# Substitutions in a minibinder against a Coprobacter DUF4468 protein

The target is a DUF4468 domain-containing protein from Coprobacter.

Target sequence, possibly a single domain of the protein: MKTLLLISYLLISFSCFCQKVSHIDISYVDPNTDFAYTISNTEFESTFKEEIKTKKISDKKDIAQIIFELNNLRIFKPCTSLDIRIKMEIWNDNKLLSEVYIDRFFVLKNGMTFNLSKSLKKIIYREIGFPIK

Starting minibinder: MTPAQRKKLREQIRRALDQLENLGVPDRHPKSQIKYIARRLGLEPKLERGKEANRAELERLLAAASQ

In silico complex, binder last:
């Protein structure tokens, strides 16, 4: 009886932690799309206007996993150009919480550049239909 | 390729060279750029590693786009 109540409490607490993010909207092109020069985050949508596809992620387990991976990225300290192919918008209902941009090797989040982890790359690439084996 | 398309491609190549020189592009990015440009010109790309090799190849492609 007490063990079941504790497990229920932990499950409820975990759900409350994930309630802040209602969904993630992903705007993307084929990550292997070649282009003549690197595409910054500010140029991504205008450059690929006709090619961009969208995906919405609303499954709470998938959201929690993506947020966990985003929070565990390692900073990439060298200054570098990014070559963006993926934009993620993190929402609480109608409130945009964060914008994250992804190139093949890096993540731009909160004005900082991070190494794209293998685990995050695998999750996102699968979601947009370009699974990594 | 039309003259207007060729002019646009030259501008794109010049931008790629500027990025290589001034913004610090990782070695892993220029391969994609060179393949795109060479494909547009109907040329075989030279995909050697290093900033100097990437600059030389982009300059070769710019010269080809200028003919």
């Amino acid at each position: 009886m007490k063990t079941l109540l504790l497990i229920s409490y932990l499950l409820i607490s975990f759900s409350c932690f994930c309630q802040k993010v209602s969904h993630i909207d992903i705007s993307y092109v084929d990550p292997n799309t070649d282009f003549a020069y690197t595409i910054s985050n500010t140029e991504f949508e205008s450059t690929f206007k006709e090619e961009i596809k969208t995906k919405k992620i609303s499954d709470k387990k998938d959201i929690a996993q993506i947020i966990f991976e985003l929070n565990n990225l390692r900073i990439f300290k060298p200054c570098t150009s990014l070559d963006i192919r993926i934009k993620m918008e993190i929402w609480n209902d109608n409130k945009l919480l964060s914008e994250v941009y992804i190139d093949r090797f890096f993540v731009l989040k909160n004005g900082m550049t991070f190494n794209l982890s293998k685990s995050l790359k695998k999750i996102i690439y699968r979601e947009i239909g370009f699974p990594i084996k | 390729m039309t003259p207007a398309q060729r002019k646009k491609l030259r501008e794109q190549i010049r931008r790629a060279l500027d990025q290589l020189e001034n913004l610090g592009v990782p070695d892993r990015h220029p391969k994609s750029q060179i393949k795109y440009i060479a494909r547009r010109l109907g040329l075989e790309p030279k995909l050697e590693r290093g900033k100097e090799a990437n600059r030389a190849e982009l300059e070769r492609l710019l010269a080809a786009a200028s003919q």

All structures and binding effects here are computed estimates, which only experiments could confirm.

## The binder's first two helices and connecting loop

The first design makes three binder substitutions: A16P in helix 1, V25Y in the loop and Q33Y in helix 2. The starting binder, our initial parent, cannot be placed reliably on the target, so its residues have no assignable contacts. Predicted affinity is lower, and placement remains uncertain. Proline may disrupt the helix, though its effect is not isolated.

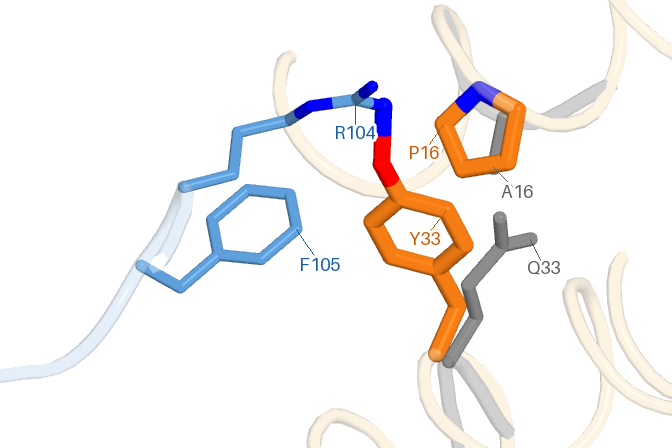
Q33Y and A16P near target R104 and F105, with old side chains gray, new ones orange and target residues blue. Here and below, any dashes link polar atoms that lie close in one sampled model; the text counts only contacts that most of the models share.

Next, A16V and Q19W in helix 1 accompany I37K in helix 2. The calculation disfavors this combination. It settles on no binding mode, leaving no contacts to explain why.

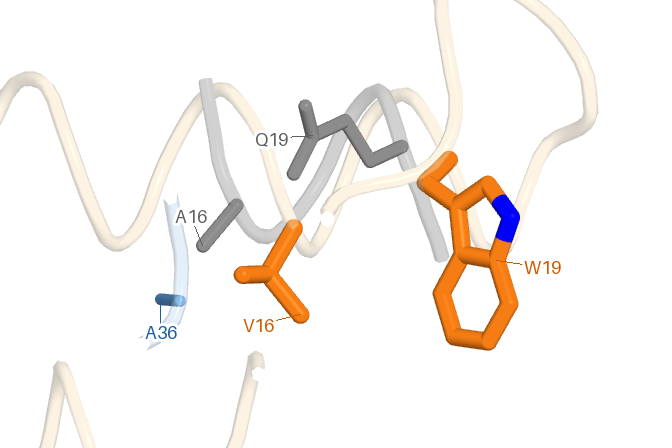
Q19W and A16V with target A36.

L23Q replaces a hydrophobic loop residue with a polar one. Predicted affinity is essentially unchanged and the binder's position is still unresolved, so the parent stays.

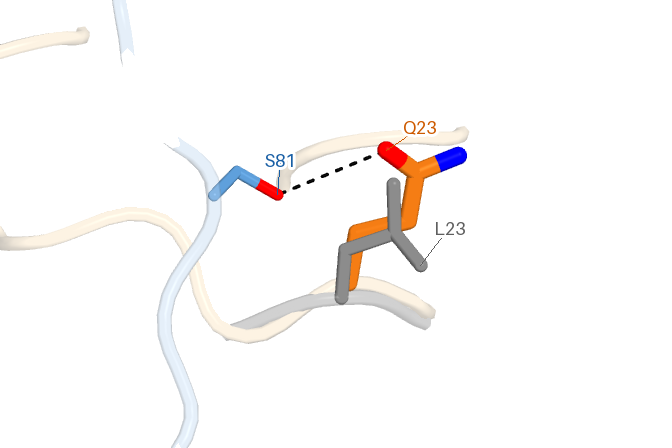
L23Q beside target S81.

R15G removes a long, charged side chain from helix 1. This is expected to hurt. There is still no dependable complex to inspect, but glycine's flexibility could weaken the helix.

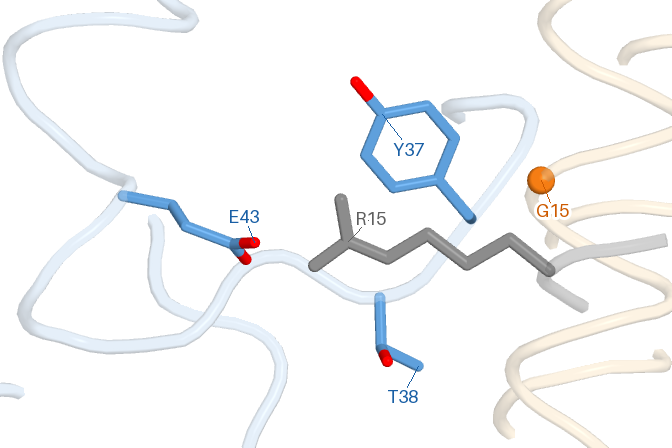
R15G with target Y37, T38 and E43.

Another design pairs A16M in helix 1 with G24K in the loop. It is predicted to bind more weakly, and without a reliable placement the cause is unclear.

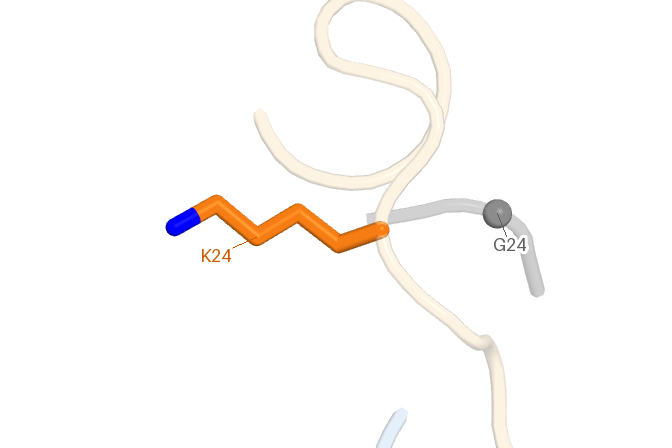
G24K, with no target residue near enough to draw.

Q33N shortens an amide side chain in helix 2 by one methylene. The design is predicted to bind far more tightly and becomes the parent. A well-defined complex now appears, in which binder N33 hydrogen-bonds to the backbone of target F35 and rests against target A36 and Y37. The shorter side chain probably holds its amide at a suitable distance from this loop's backbone.

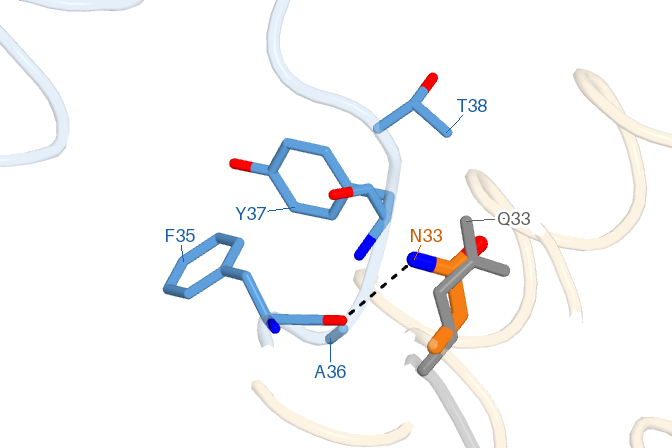
Q33N with target F35, A36, Y37 and T38.

## Around target S81 and F105

L23A and H29Y come together. In the parent, binder loop residue L23 lies against target S81, while H29 in helix 2 touches target T38, D83 and F105 and hydrogen-bonds to target D103. Predicted affinity is much higher, and both substitutions carry forward.

A23 only grazes target C79 and T80. Y29 keeps the histidine's contacts and also reaches target L82, while binder R28 gains contact with target R104. The larger ring plausibly fills the space between the target loops better while still offering a hydrogen bond, although trimming the leucine may also contribute.

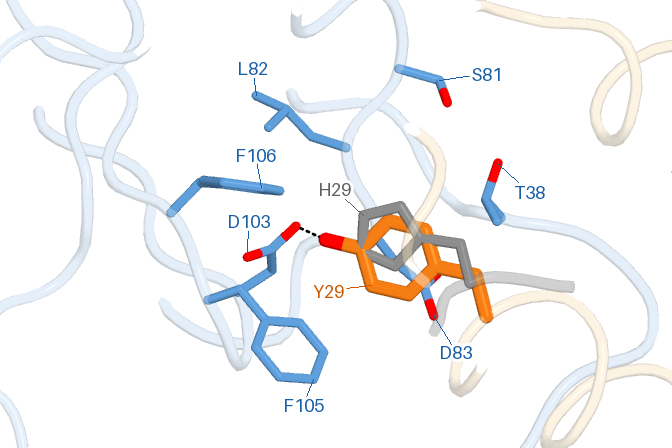
H29Y among target T38, S81, L82, D83, D103, F105 and F106.

The next design combines Q12H, P26S and E52K. Binder Q12 in helix 1 sits against target A36 and Y37, loop residue P26 touches target F105, and E52 in helix 3 has no consistent partner on the target. The predicted effect is negative. H12 retains the glutamine's contacts, but neither S26 nor K52 engages the target. Binder R28 also loses contact with target R104, giving up packing along with a possible charge repulsion. Losing the proline's rigidity and its contact with an aromatic ring is one possible cause.

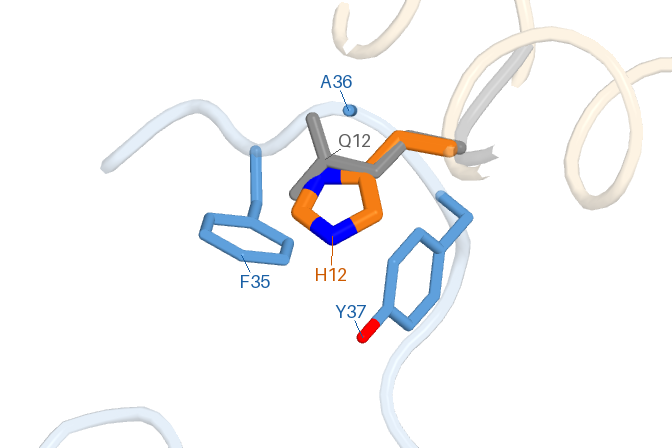
Q12H beside target F35, A36 and Y37.

K7R in helix 1, G24P in the loop and P30Q in helix 2 all replace residues that lack lasting target contacts. The calculation favors this design, which becomes the parent. P24 nestles against target C79 and T80 and forms a backbone-to-backbone hydrogen bond with target S81, whereas R7 and Q30 remain unengaged. Binder Y29 adds packing against target D103, while binder A16 and R28 lose contact with target Y37 and R104, respectively. Proline may hold the loop in a shape suited to backbone pairing, but removing a proline from helix 2 could help too.

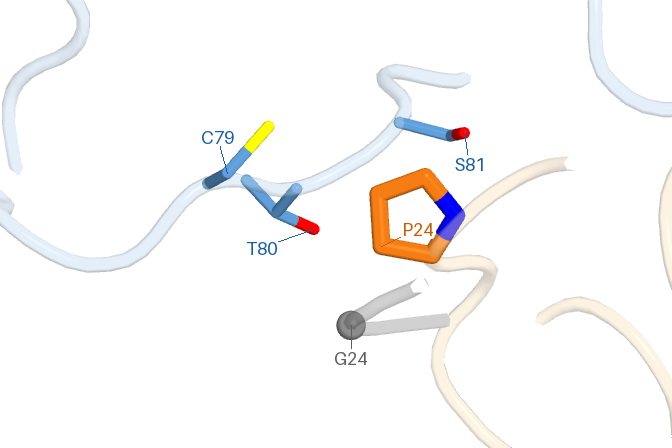
G24P with target C79, T80 and S81.

## Along target D34 to E43

Q12I, R15W and N33S alter three binder residues that touch target Y37. Q12 and N33 also contact target A36, N33 bonds to the target F35 backbone, and R15 forms a salt bridge with target E43. Predicted affinity is far lower, and the complex is no longer well defined. Tryptophan cannot replace the salt bridge and serine may be too short for the backbone bond, but the individual costs cannot be separated.

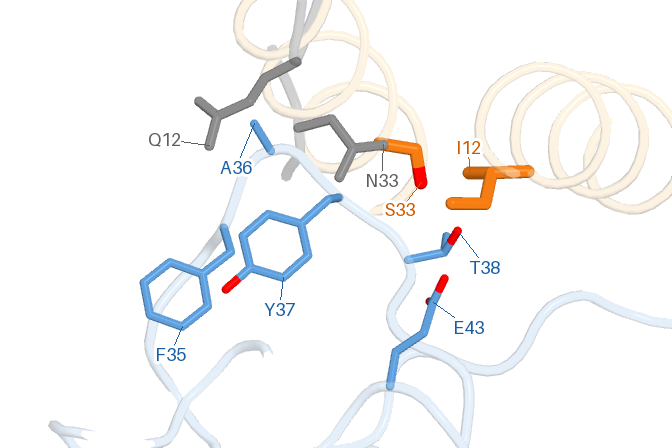
N33S and Q12I with target F35, A36, Y37, T38 and E43.

A16E and K35I change two light contacts: binder A16 brushes target A36 and Y37, and K35 in helix 2 just reaches target D34. The pair is strongly disfavored by the calculation, with no reliable placement. Glutamate may be too large and charged for the space beside the target's tyrosine, and isoleucine gives up any attraction to the aspartate.

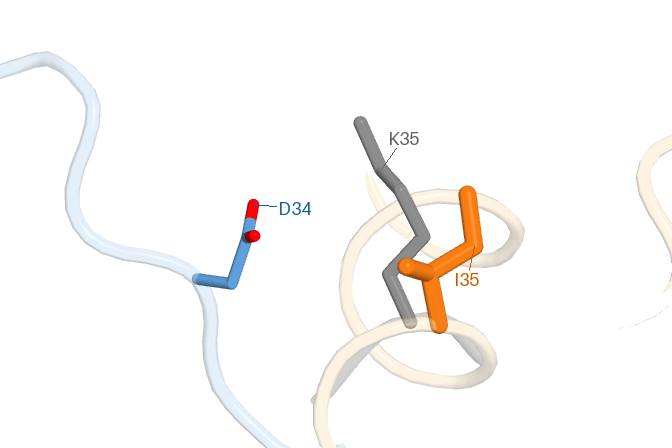
K35I near target D34.

P24I, N33D and Y36K follow. Binder P24 and N33 hydrogen-bond to the target backbone at S81 and F35, respectively, and Y36 in helix 2 lies across target D34, F35 and A36. This design is predicted to bind much more weakly, and its position becomes uncertain. Unlike asparagine, a charged aspartate side chain cannot donate a hydrogen bond, and it may be repelled by target D34. Losing the proline or the aromatic ring could matter as much.

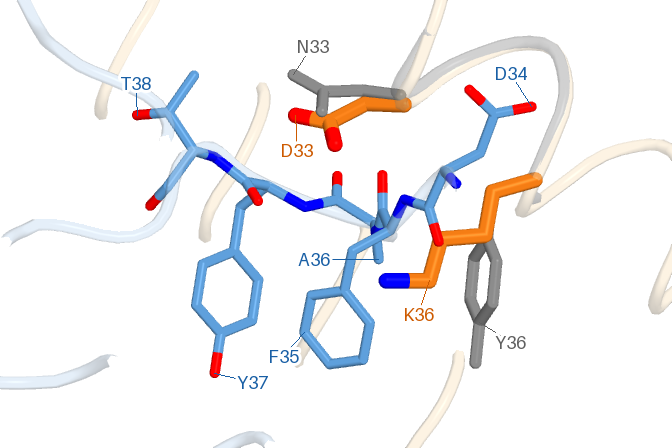
Y36K and N33D with target D34, F35, A36, Y37 and T38.

## Target A36 to T38 and the neighboring loops

V25K changes a binder loop residue that lightly touches target T38 and S81. The predicted effect is strongly negative. K25 packs against target T38 and binder Q19 picks up target Y37, while binder P24 gains a hydrogen bond to target S81 but loses its packing on target T80. These contacts do not readily explain so large a penalty.

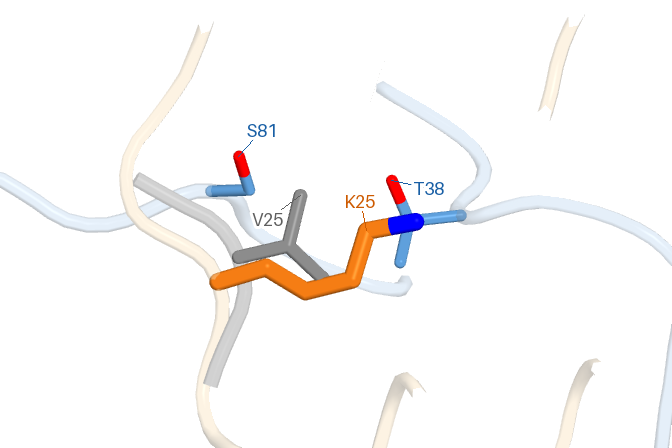
V25K beside target T38 and S81.

Q12H now comes alone, replacing the binder glutamine that rests on target A36 and Y37. It is expected to hurt badly, and no dependable binding mode remains. Histidine kept these contacts in the earlier combination, on a different parent, so it can physically fit. Its rigid ring may simply adapt less well than glutamine.

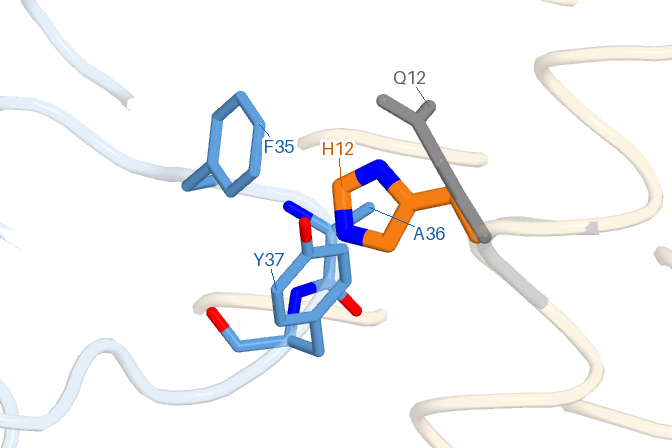
Q12H with target F35, A36 and Y37.

Y29K is paired with the reversion N33Q. Binder Y29 contacts target T38, L82, D83, R104 and F105 and hydrogen-bonds to target D103, while N33 bonds to the target F35 backbone. Predicted affinity is much lower. K29 forms a salt bridge with target D83 but loses the tyrosine's other partners. Q33 still touches target A36 and Y37, without the backbone bond, and binder Q19 and V25 gain packing on target Y37 and T38, respectively. The new contacts apparently cannot make up for the lost ring and hydrogen bonds.

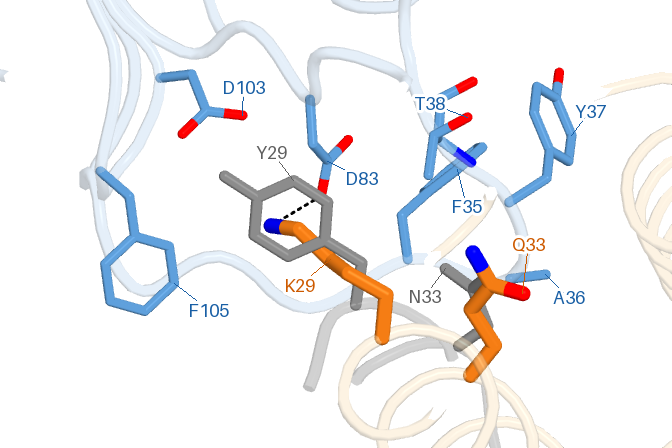
Y29K and N33Q with target F35, A36, Y37, T38, D83, D103 and F105.

R15E, V25A and R28Q span both helices and the loop. Binder R15 touches target Y37 and pairs with target E43, V25 skims target T38 and S81, and R28 leans on target F105. The calculation heavily disfavors the design and cannot place it reliably. Charge reversal opposite target E43 is a likely contributor, though the other substitutions may cost packing.

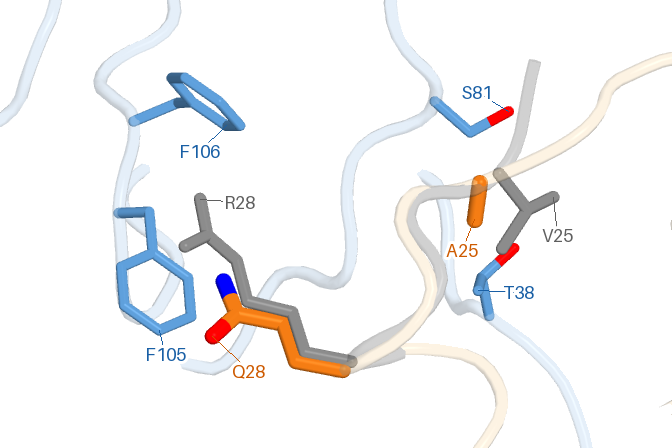
R28Q and V25A with target T38, S81, F105 and F106.

P24Q, R28I and Y36K each alter a contact with a different target loop. Binder P24 meets target C79 to S81, R28 meets target F105, and Y36 covers target D34 to A36. Binding is predicted to be far weaker, with no settled arrangement. A looser binder loop and lost aromatic packing are plausible reasons, although neither is tested alone.

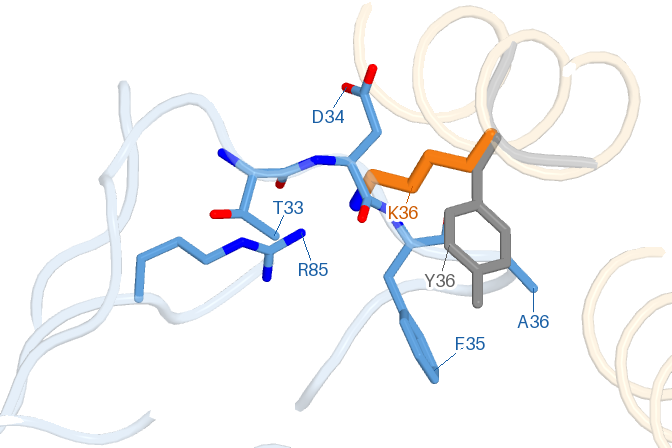
Y36K with target T33, D34, F35, A36 and R85.

## The whole interface

The best design carries K7R, L23A, G24P, H29Y, P30Q and Q33N. It has a confidently modelled interface and is predicted to bind far more tightly than the start.

Its sequence: MTPAQRRKLREQIRRALDQLENAPVPDRYQKSNIKYIARRLGLEPKLERGKEANRAELERLLAAASQ

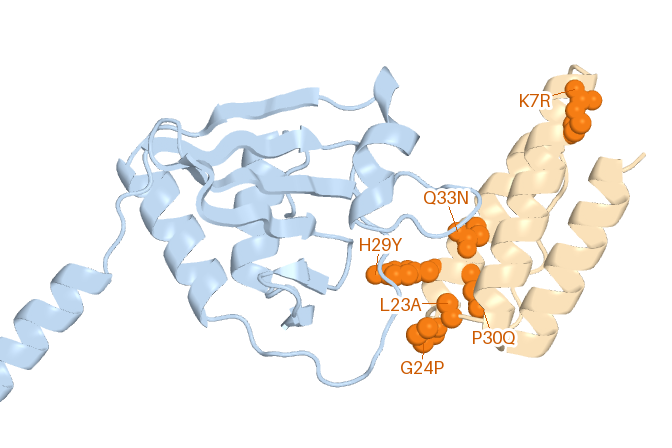
The final complex, with the target pale blue, the binder pale orange and side chains that differ from the start as orange spheres.

The predictions favor a binder that combines hydrogen bonds to the target's loop backbones with aromatic packing. The clearest preference is asparagine at binder position 33, whose short amide bonds to target F35 where glutamine does not. Tyrosine at 29, bridging target T38, L82, D83 and D103 to F105, and proline at 24, beside target C79 to S81, are also favored, though their evidence comes from combined substitutions.

Around these, the preferred model has binder Q12 against target A36 and Y37, a positive R15 opposite target E43, and R28 on target F105. The binder's polar Q19 and S32 hydrogen-bond to target T38 and D34, respectively, and its aromatic Y36 and aliphatic I37 cover target A36.

The calculations argue directly against histidine at binder position 12, glycine at 15 and lysine at 25. Less directly, they discourage replacing the small alanine at 16, putting acidic residues at 15 or 33, and trading the tyrosine at 29 or 36 for lysine.